The surface this nanobody covers is a stretch of beta strands and neighboring loops on a DUF3757 domain-containing protein from an unclassified Pseudomonas. It mixes leucines and aromatic rings with polar side chains and accessible backbone. All structures and binding effects here come from computation, not measurement.

Target sequence: MEYKHIYLAGLFFLNTQAFAVSQEFCPEAQNIHLTGAYYSAEGGWLGQAQTGDNSPLQRFVGGIYQPKDGSSSPTGGHIARCTYTTQNGNEVNLLYPLNAQGKTAVVKLEKLENWKTAEGYFGTTIYECTTQAKGACAFSRLKE

Starting nanobody: EVQLVESGGGLVQAGGSLRLSCVASGITGRLEAMAWYRQPPGNERDWVATIFIIIKEYADSVKGRFTVSRDNAKNTLYLQMNSLEPEDTATYYCWDRERGIWGQGTLVTVSS

Co-folded model of the target and the binder:
Amino acid sequence: MEYKHIYLAGLFFLNTQAFAVSQEFCPEAQNIHLTGAYYSAEGGWLGQAQTGDNSPLQRFVGGIYQPKDGSSSPTGGHIARCTYTTQNGNEVNLLYPLNAQGKTAVVKLEKLENWKTAEGYFGTTIYECTTQAKGACAFSRLKE
Amino acid sequence: EVQLVESGGGLVQAGGSLRLSCVASGITGRLEAMAWYRQPPGNERDWVATIFIIIKEYADSVKGRFTVSRDNAKNTLYLQMNSLEPEDTATYYCWDRERGIWGQGTLVTVSS
Repeated sequence: MEYKHIYLAGLFFLNTQAFAVSQEFCPEAQNIHLTGAYYSAEGGWLGQAQTGDNSPLQRFVGGIYQPKDGSSSPTGGHIARCTYTTQNGNEVNLLYPLNAQGKTAVVKLEKLENWKTAEGYFGTTIYECTTQAKGACAFSRLKE
Repeated sequence: EVQLVESGGGLVQAGGSLRLSCVASGITGRLEAMAWYRQPPGNERDWVATIFIIIKEYADSVKGRFTVSRDNAKNTLYLQMNSLEPEDTATYYCWDRERGIWGQGTLVTVSS
């Protein structure tokens, strides 16, 4: 069992797998909870309820990635939001958590086939993922 | 169109205080994830403070001296800077993380 994995893709070669384990995703709607005026999910995702709509989130709409500093690169940017609809049809944005230093983490996109380019503010390039399959809108933190 | 415009910079003596403002225009919605960065002369842009919905975080070098706040009714982000030191001299920028936009910057000069 464990020892056969060690010999083939071994414990040392599992360290290579550790880089892949860092993949992250927009939270599943059923794992997002409303407390007071705020939606939250594991890891520190946070969103604010619209005035007059405190219903559960129903459907994932899509995630948005913005390349940093006016680039168009999918390998250096920020997750701007993951958007959902409530049972009442209103949209709610969940914002990607701060890193351990309290700053916005820089990420790269994973599974690029699921991310489509679109036009952002000021004619910039953004990437949008609307694929509904679990784990489809994937990204990972860049070190440093 | 959407813009962030910083103001309130200037020349101040060490130990003094300044309040920076960042006014967002042309936005729909709230300023939920905003940050202040600063670029000292000849250096890279450094993170100063973040406001993330109800969470506020600060760089160690400014903790206890600087306070970030927000007035969503006025679409304005603030940075209150107290006990200023010459090392705080920089151009200060606001950043809207959610929309991916930067302001033009406001220069703060702290004289010894």

Numbering is sequential along each chain, not by an antibody scheme. Initially, the binder's CDR2 lies against target Tyr38, Leu46, Leu95 and Leu98, while CDR3 supplies hydrogen bonds and reaches target Tyr121 and Phe122. Each variant is built on the best design so far, which I call the template.

The A33G variant, in CDR1, is predicted to be a far worse binder than the starting template. Binder Ala33 only grazes target Leu95, yet with glycine the nanobody has no reliable placement. So small a contact doesn't explain the loss.

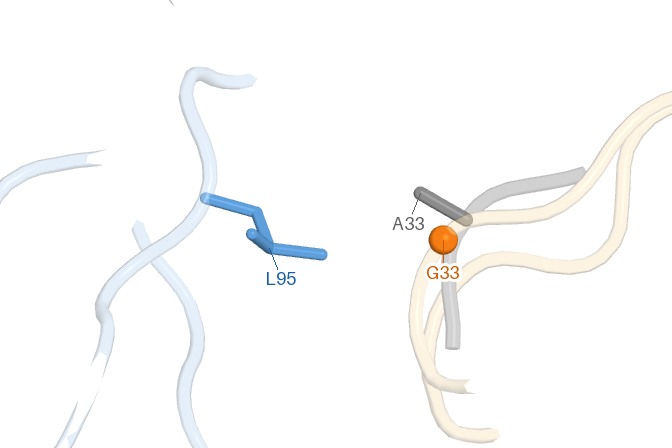
A33G beside target Leu95, with the old side chain in gray, the new one in orange and target residues in blue. The close-ups each come from a single predicted structure, whose polar contacts are dashed; the text counts only contacts that most of the models share.

Following F52G, in CDR2, the nanobody is expected to bind far more weakly. Binder Phe52 rests against target Leu46, Leu95, Tyr96 and Leu98. Glycine has no side chain to cover this greasy patch, which is probably why no convincing complex emerges.

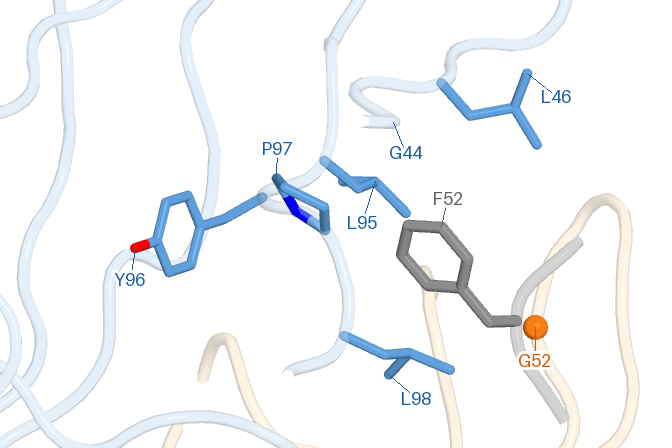
F52G laid onto the earlier design's pose, near target Leu46, Leu95, Tyr96 and Leu98.

The modelled complex bearing F52V, I54L and G100V is far looser than the template's. In the template, binder Phe52 covers the leucine patch, Ile54 meets target Tyr38, and the Gly100 backbone hydrogen-bonds to target Gln66. The variant cannot be placed reliably, and the blame cannot be divided among its swaps.

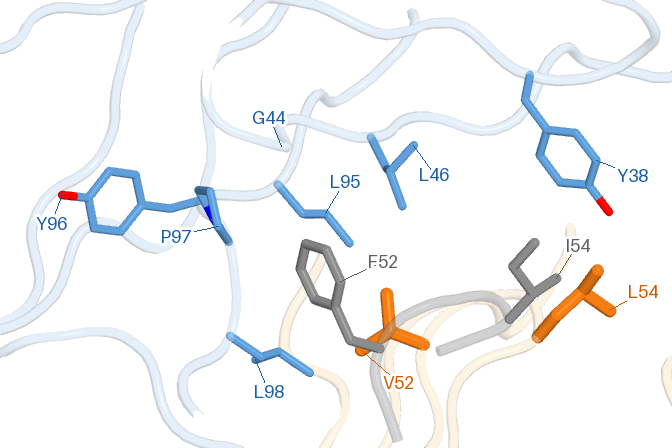
F52V and I54L near target Tyr38, Leu46, Leu95 and Leu98.

In the prediction, E57Y makes the binder stickier toward the target. In CDR2, Glu57 touches target Gly102, while Tyr57 also reaches target Leu98, where a ring plausibly suits the hydrocarbon better than a carboxylate does. Elsewhere, binder Arg30 and Ile53 pick up target Gln48, and the binder's Arg97 backbone bonds to target His78. This becomes the template.

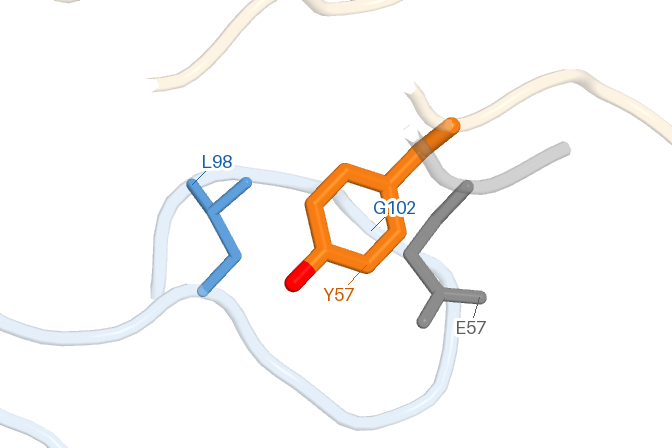
E57Y beside target Leu98 and Gly102.

Introducing G100L into CDR3 is predicted to lower binding sharply. Binder Gly100 now just brushes target Gln66, and with leucine there is no dependable binding geometry. The loop may lack room for a side chain, or need backbone angles that favor glycine.

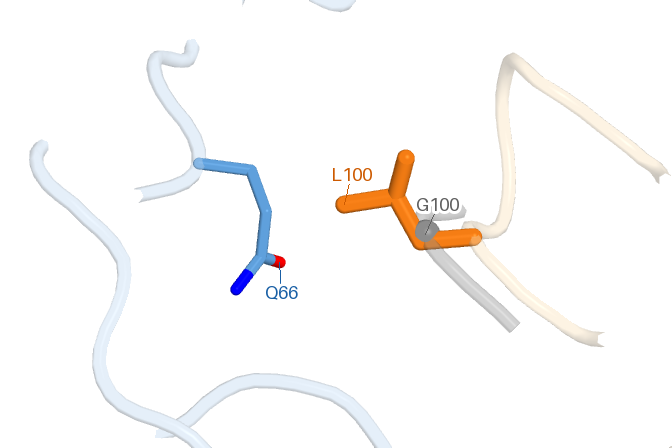
G100L beside target Gln66.

With F52A, the modelled complex seems far more loosely bound. The binder's ring lies on target Leu46, Leu95 and Leu98 in the template, whereas the alanine version finds no clear fit. A methyl group is presumably too small to cover them.

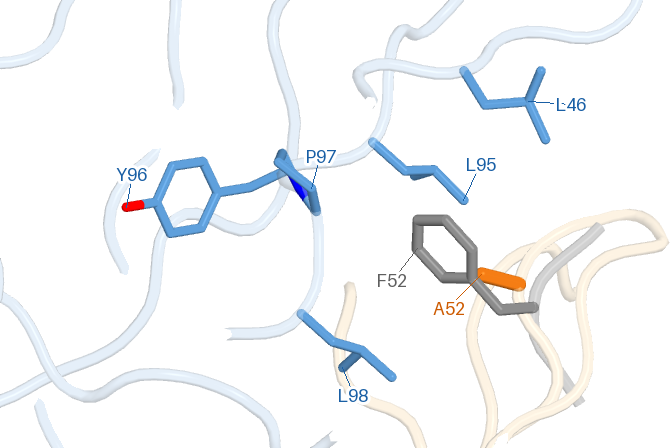
F52A among target Leu46, Leu95, Tyr96, Pro97 and Leu98.

The R97Q variant looks like a better binder than the template in the prediction. In CDR3, Arg97 hydrogen-bonds to target Thr104 and the backbone of target Ile79 and Tyr96. Gln97 gives up the Ile79 and Tyr96 bonds but holds Thr104, keeps its own backbone bond to target His78, and now nestles against that histidine. A shorter, neutral side chain may be cheaper to bury here. R97Q is carried forward.

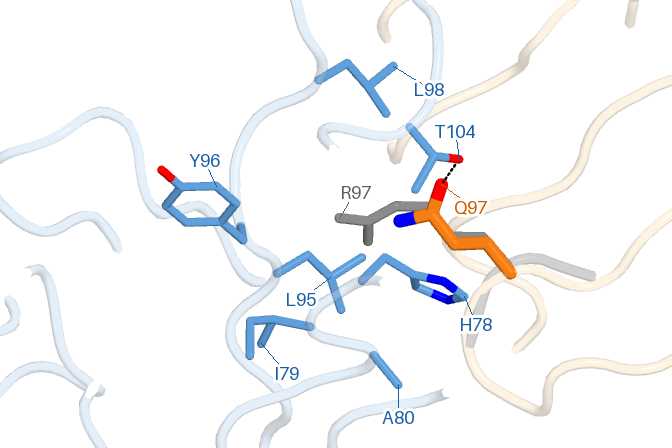
R97Q near target His78, Ile79, Tyr96 and Thr104.

Following F52I, the nanobody is expected to bind about as strongly as before. Binder Ile52 touches target Leu95 and Leu98, just as Phe52 does in this template. That suggests hydrophobic bulk matters more than aromaticity here. The template keeps phenylalanine.

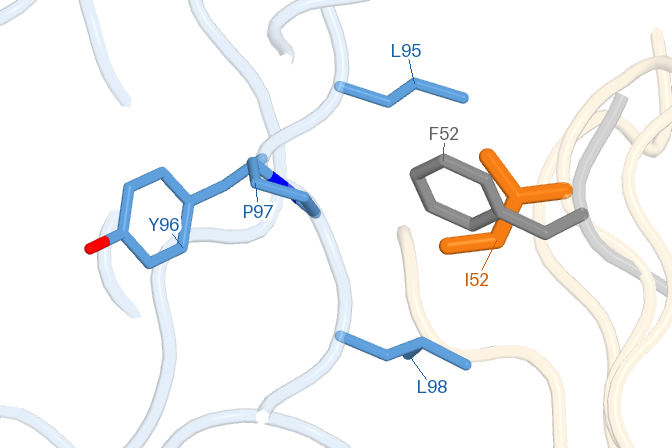
F52I against target Leu95, Tyr96, Pro97 and Leu98.

The complex bearing T50S, Y57F and E98D is computed to be looser than the template's. Binder Ser50 retains threonine's bond to the target Gly102 backbone but loses target Leu98, while Phe57 keeps tyrosine's contacts. In CDR3, Asp98 gains a salt bridge to target Arg81 and a backbone bond to target Gln66, but leaves target Leu95. Lost leucine coverage may outweigh the polar gains, though no swap is tested alone.

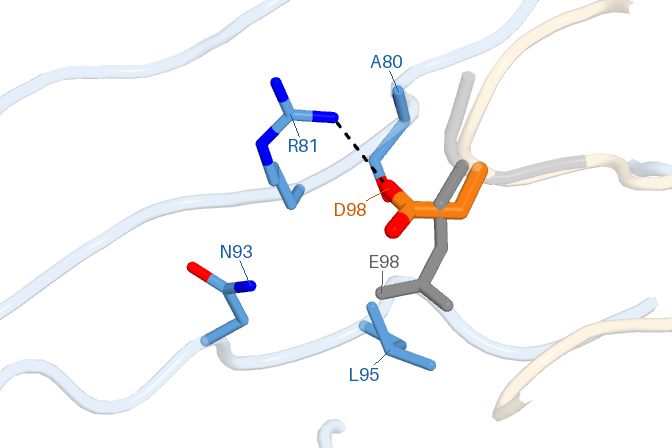
E98D near target Arg81, Asn93 and Leu95.

Together, R30P, I54L and R99F render the binder far less sticky in the prediction. In CDR1, Pro30 loses arginine's bonds to the backbone of target Gln48 and Ala49. Binder Leu54 still meets target Tyr38. In CDR3, Phe99 stays on target Tyr121 and adds target Arg81, but drops a backbone bond to target Gln66. The missing hydrogen bonds or proline's rigidity could contribute.

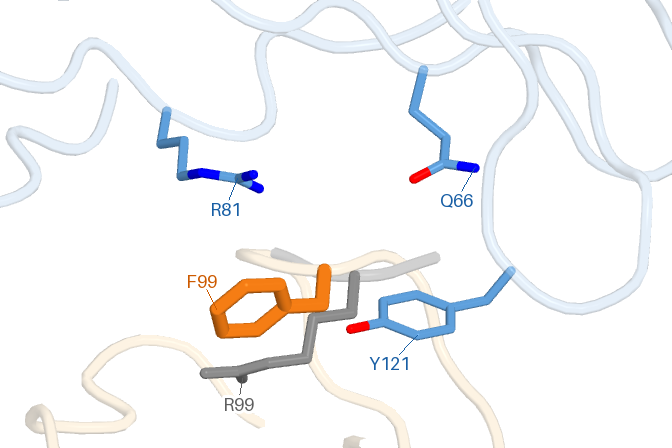
R99F near target Gln66, Arg81 and Tyr121.

Introducing R30Q, I53L and I101F is expected to lower binding. Each binder position gives something up: Gln30 lets go of target Gln48 and Ala49, Leu53 keeps target Leu46 and Leu95 but loses Tyr38, and Phe101 keeps target Phe122 but loses Tyr121. Any of these losses could be responsible.

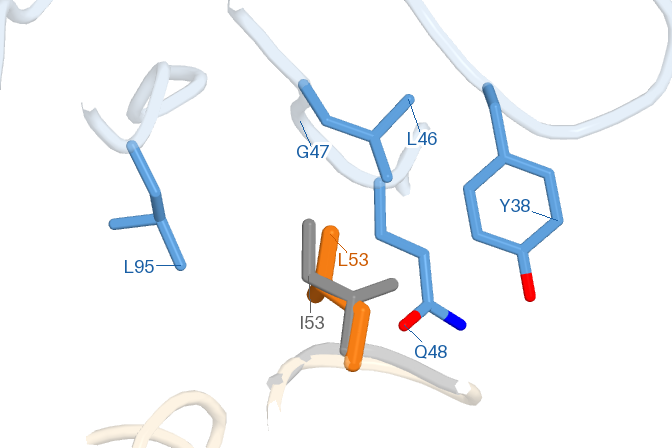
I53L among target Tyr38, Leu46, Gln48 and Leu95.

With R30F, the predicted complex seems more loosely bound. Binder Arg30 lies along target Gln48 and bonds to the backbone there and at Ala49, while Phe30 makes no lasting contact. The likely problem is that a phenyl ring cannot donate those hydrogen bonds.

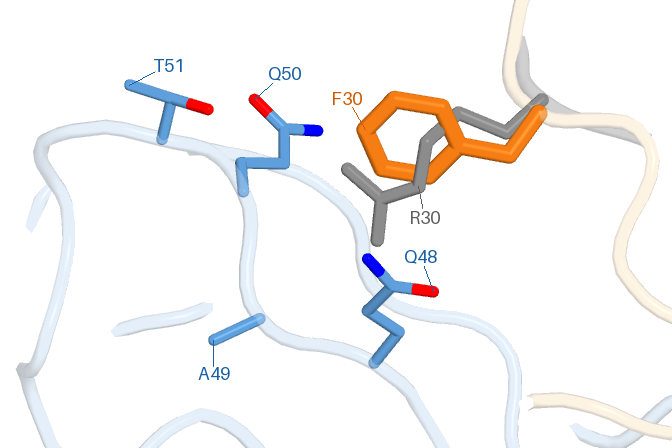
R30F beside target Gln48, Ala49, Gln50 and Thr51.

The E32Q variant is predicted to be a better binder than the template. In CDR1, Glu32 hardly reaches target Gln48 and Leu95, whereas Gln32 settles against Gln48 and bonds to the backbone of target Gln48 and Asn93. An amide can donate to backbone carbonyls and a carboxylate cannot, which probably explains the gain. Other bonds shift too: binder Arg30 trades the target Gln48 backbone for Thr51, binder Glu98 gains target Asn93, and binder Gln97 loses its bond to target Thr104. E32Q joins the template.

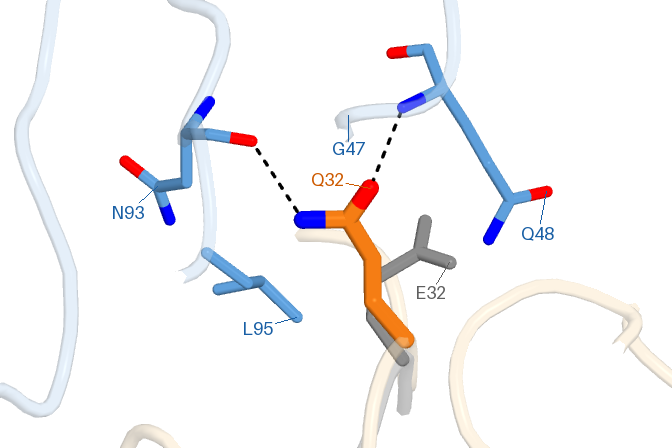
E32Q near target Gly47, Gln48, Asn93 and Leu95.

Following R30S, computed binding is about as strong as before. Binder Ser30 gives up arginine's contacts with target Gln48, Ala49 and Thr51 and hydrogen-bonds to target Asn93 instead. With binder Gln32 present, at least, a different polar contact seems to suffice. Arg30 stays in the template.

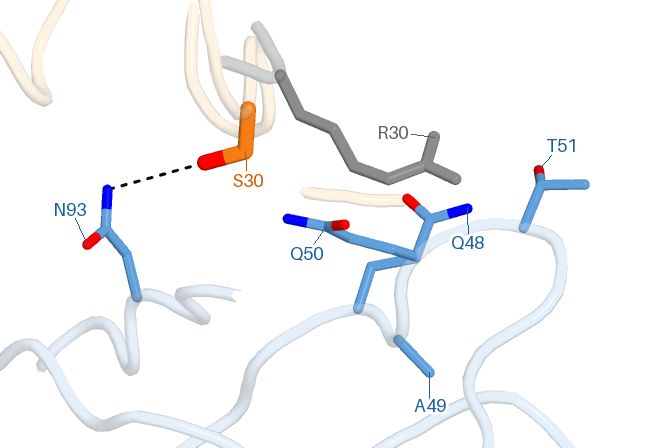
R30S near target Gln48, Ala49, Thr51 and Asn93.

The complex bearing E98Q is predicted to be looser than the template's. Binder Gln98 keeps its backbone bond to target Arg81 and its contact with target Leu95, but loses the bond to target Asn93. Binder Gln32 also loses its bonds to the target backbone, and gains at binder Gln97 and Arg99 apparently don't compensate. The binder's Glu98 and Gln32 may therefore work as a network.

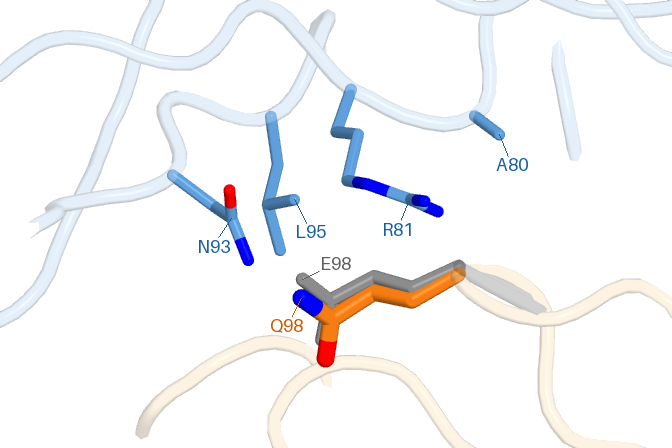
E98Q beside target Arg81, Asn93 and Leu95.

As modelled, R99G leaves the binder less sticky toward the target. Binder Arg99 leans on target Tyr121, while Gly99 only skims that ring and target Gln66 and Arg81. Arginine's long side chain probably provides useful packing surface, and glycine may also loosen the loop.

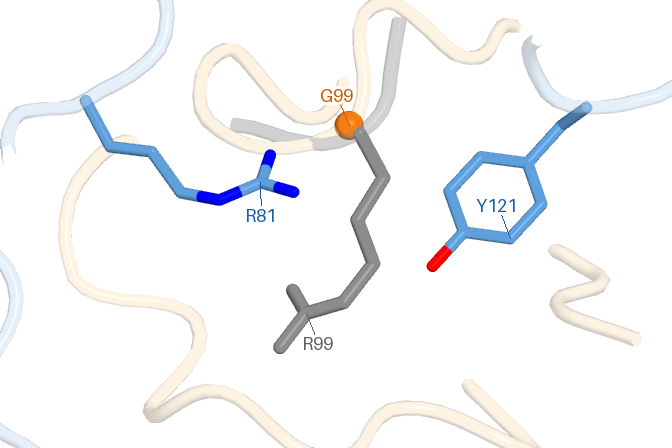
R99G near target Arg81 and Tyr121.

Introducing K56L is expected to leave binding essentially intact. Although it sits in CDR2, this position makes no sustained contact with the target as either lysine or leucine, which fits the lack of effect. The template keeps Lys56.

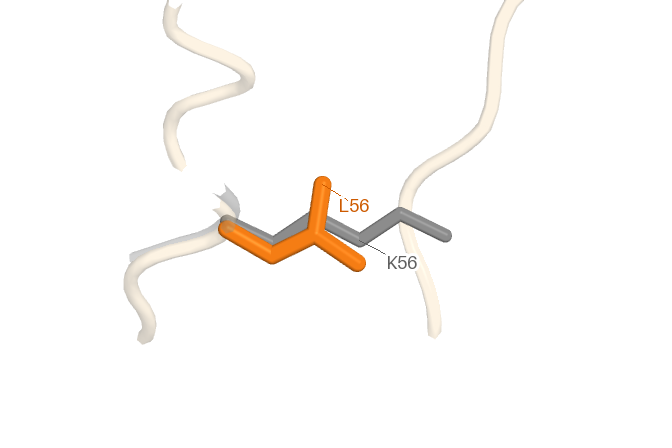
K56L, with no target residue close enough to be drawn.

With A33G, I53V and I55Y, the modelled complex seems more tightly bound. Binder Tyr55 rests on target Leu46, which Ile55 only grazes. Binder Val53 keeps target Tyr38 and Leu46 but leaves Gln48, and binder Phe52 now extends onto target Leu46, Tyr96 and Pro97. Fuller coverage of this hydrophobic patch is a plausible cause, though no single swap can take the credit. Binder Gly33, like alanine, scarcely meets target Leu95, so the contacts don't explain why A33G is tolerated here yet damaging alone in the starting design. All three swaps are kept.

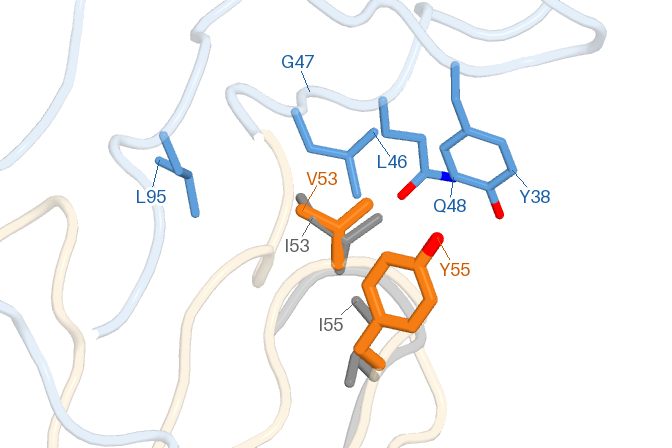
I53V and I55Y near target Tyr38, Leu46, Gln48 and Leu95.

That variant is the best design overall. It carries E32Q, A33G, I53V, I55Y, E57Y and R97Q, has a confidently modelled interface, and is predicted to bind far better than the starting nanobody.

Final sequence: EVQLVESGGGLVQAGGSLRLSCVASGITGRLQGMAWYRQPPGNERDWVATIFVIYKYYADSVKGRFTVSRDNAKNTLYLQMNSLEPEDTATYYCWDQERGIWGQGTLVTVSS

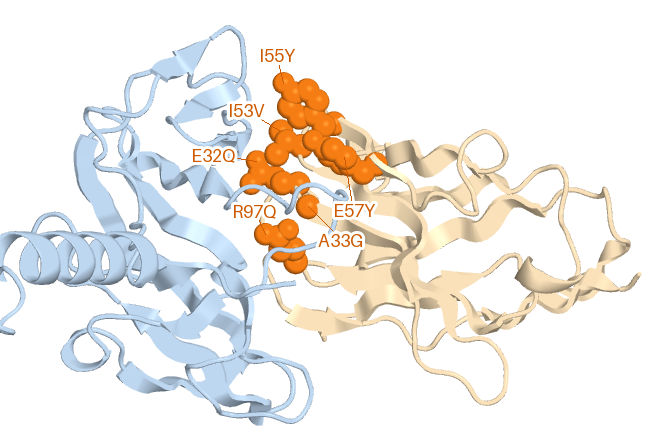
The whole final complex, with the target in pale blue, the binder in pale orange and side chains that differ from the start as orange spheres.

Against this target, the predictions favor a broad hydrophobic CDR2 face over target Tyr38, Leu46, Leu95 and Leu98. Binder position 52 needs bulk, with phenylalanine or isoleucine both serving, and tyrosine beats glutamate at 57. The best design surrounds these with Thr50, Val53, Ile54 and Tyr55, although their individual contributions are not isolated.

Beside that patch, they favor well-matched hydrogen bonding: binder Gln32 toward the backbone of target Gln48 and Asn93, binder Glu98 toward Asn93, and neutral binder Gln97 beside target His78 and Thr104. Binder position 30 does best with a polar residue that actually engages the target, here arginine or serine. The binder's Arg99 and Ile101 cover target Tyr121, with Ile101 also reaching target Phe122.

On the binder, the predictions argue against glycine or alanine at 52, phenylalanine at 30, glutamine at 98, glycine at 99 and a bulky replacement for Gly100. Treat glycine at 33 with caution, since it is tolerated only in a design that carries several other swaps.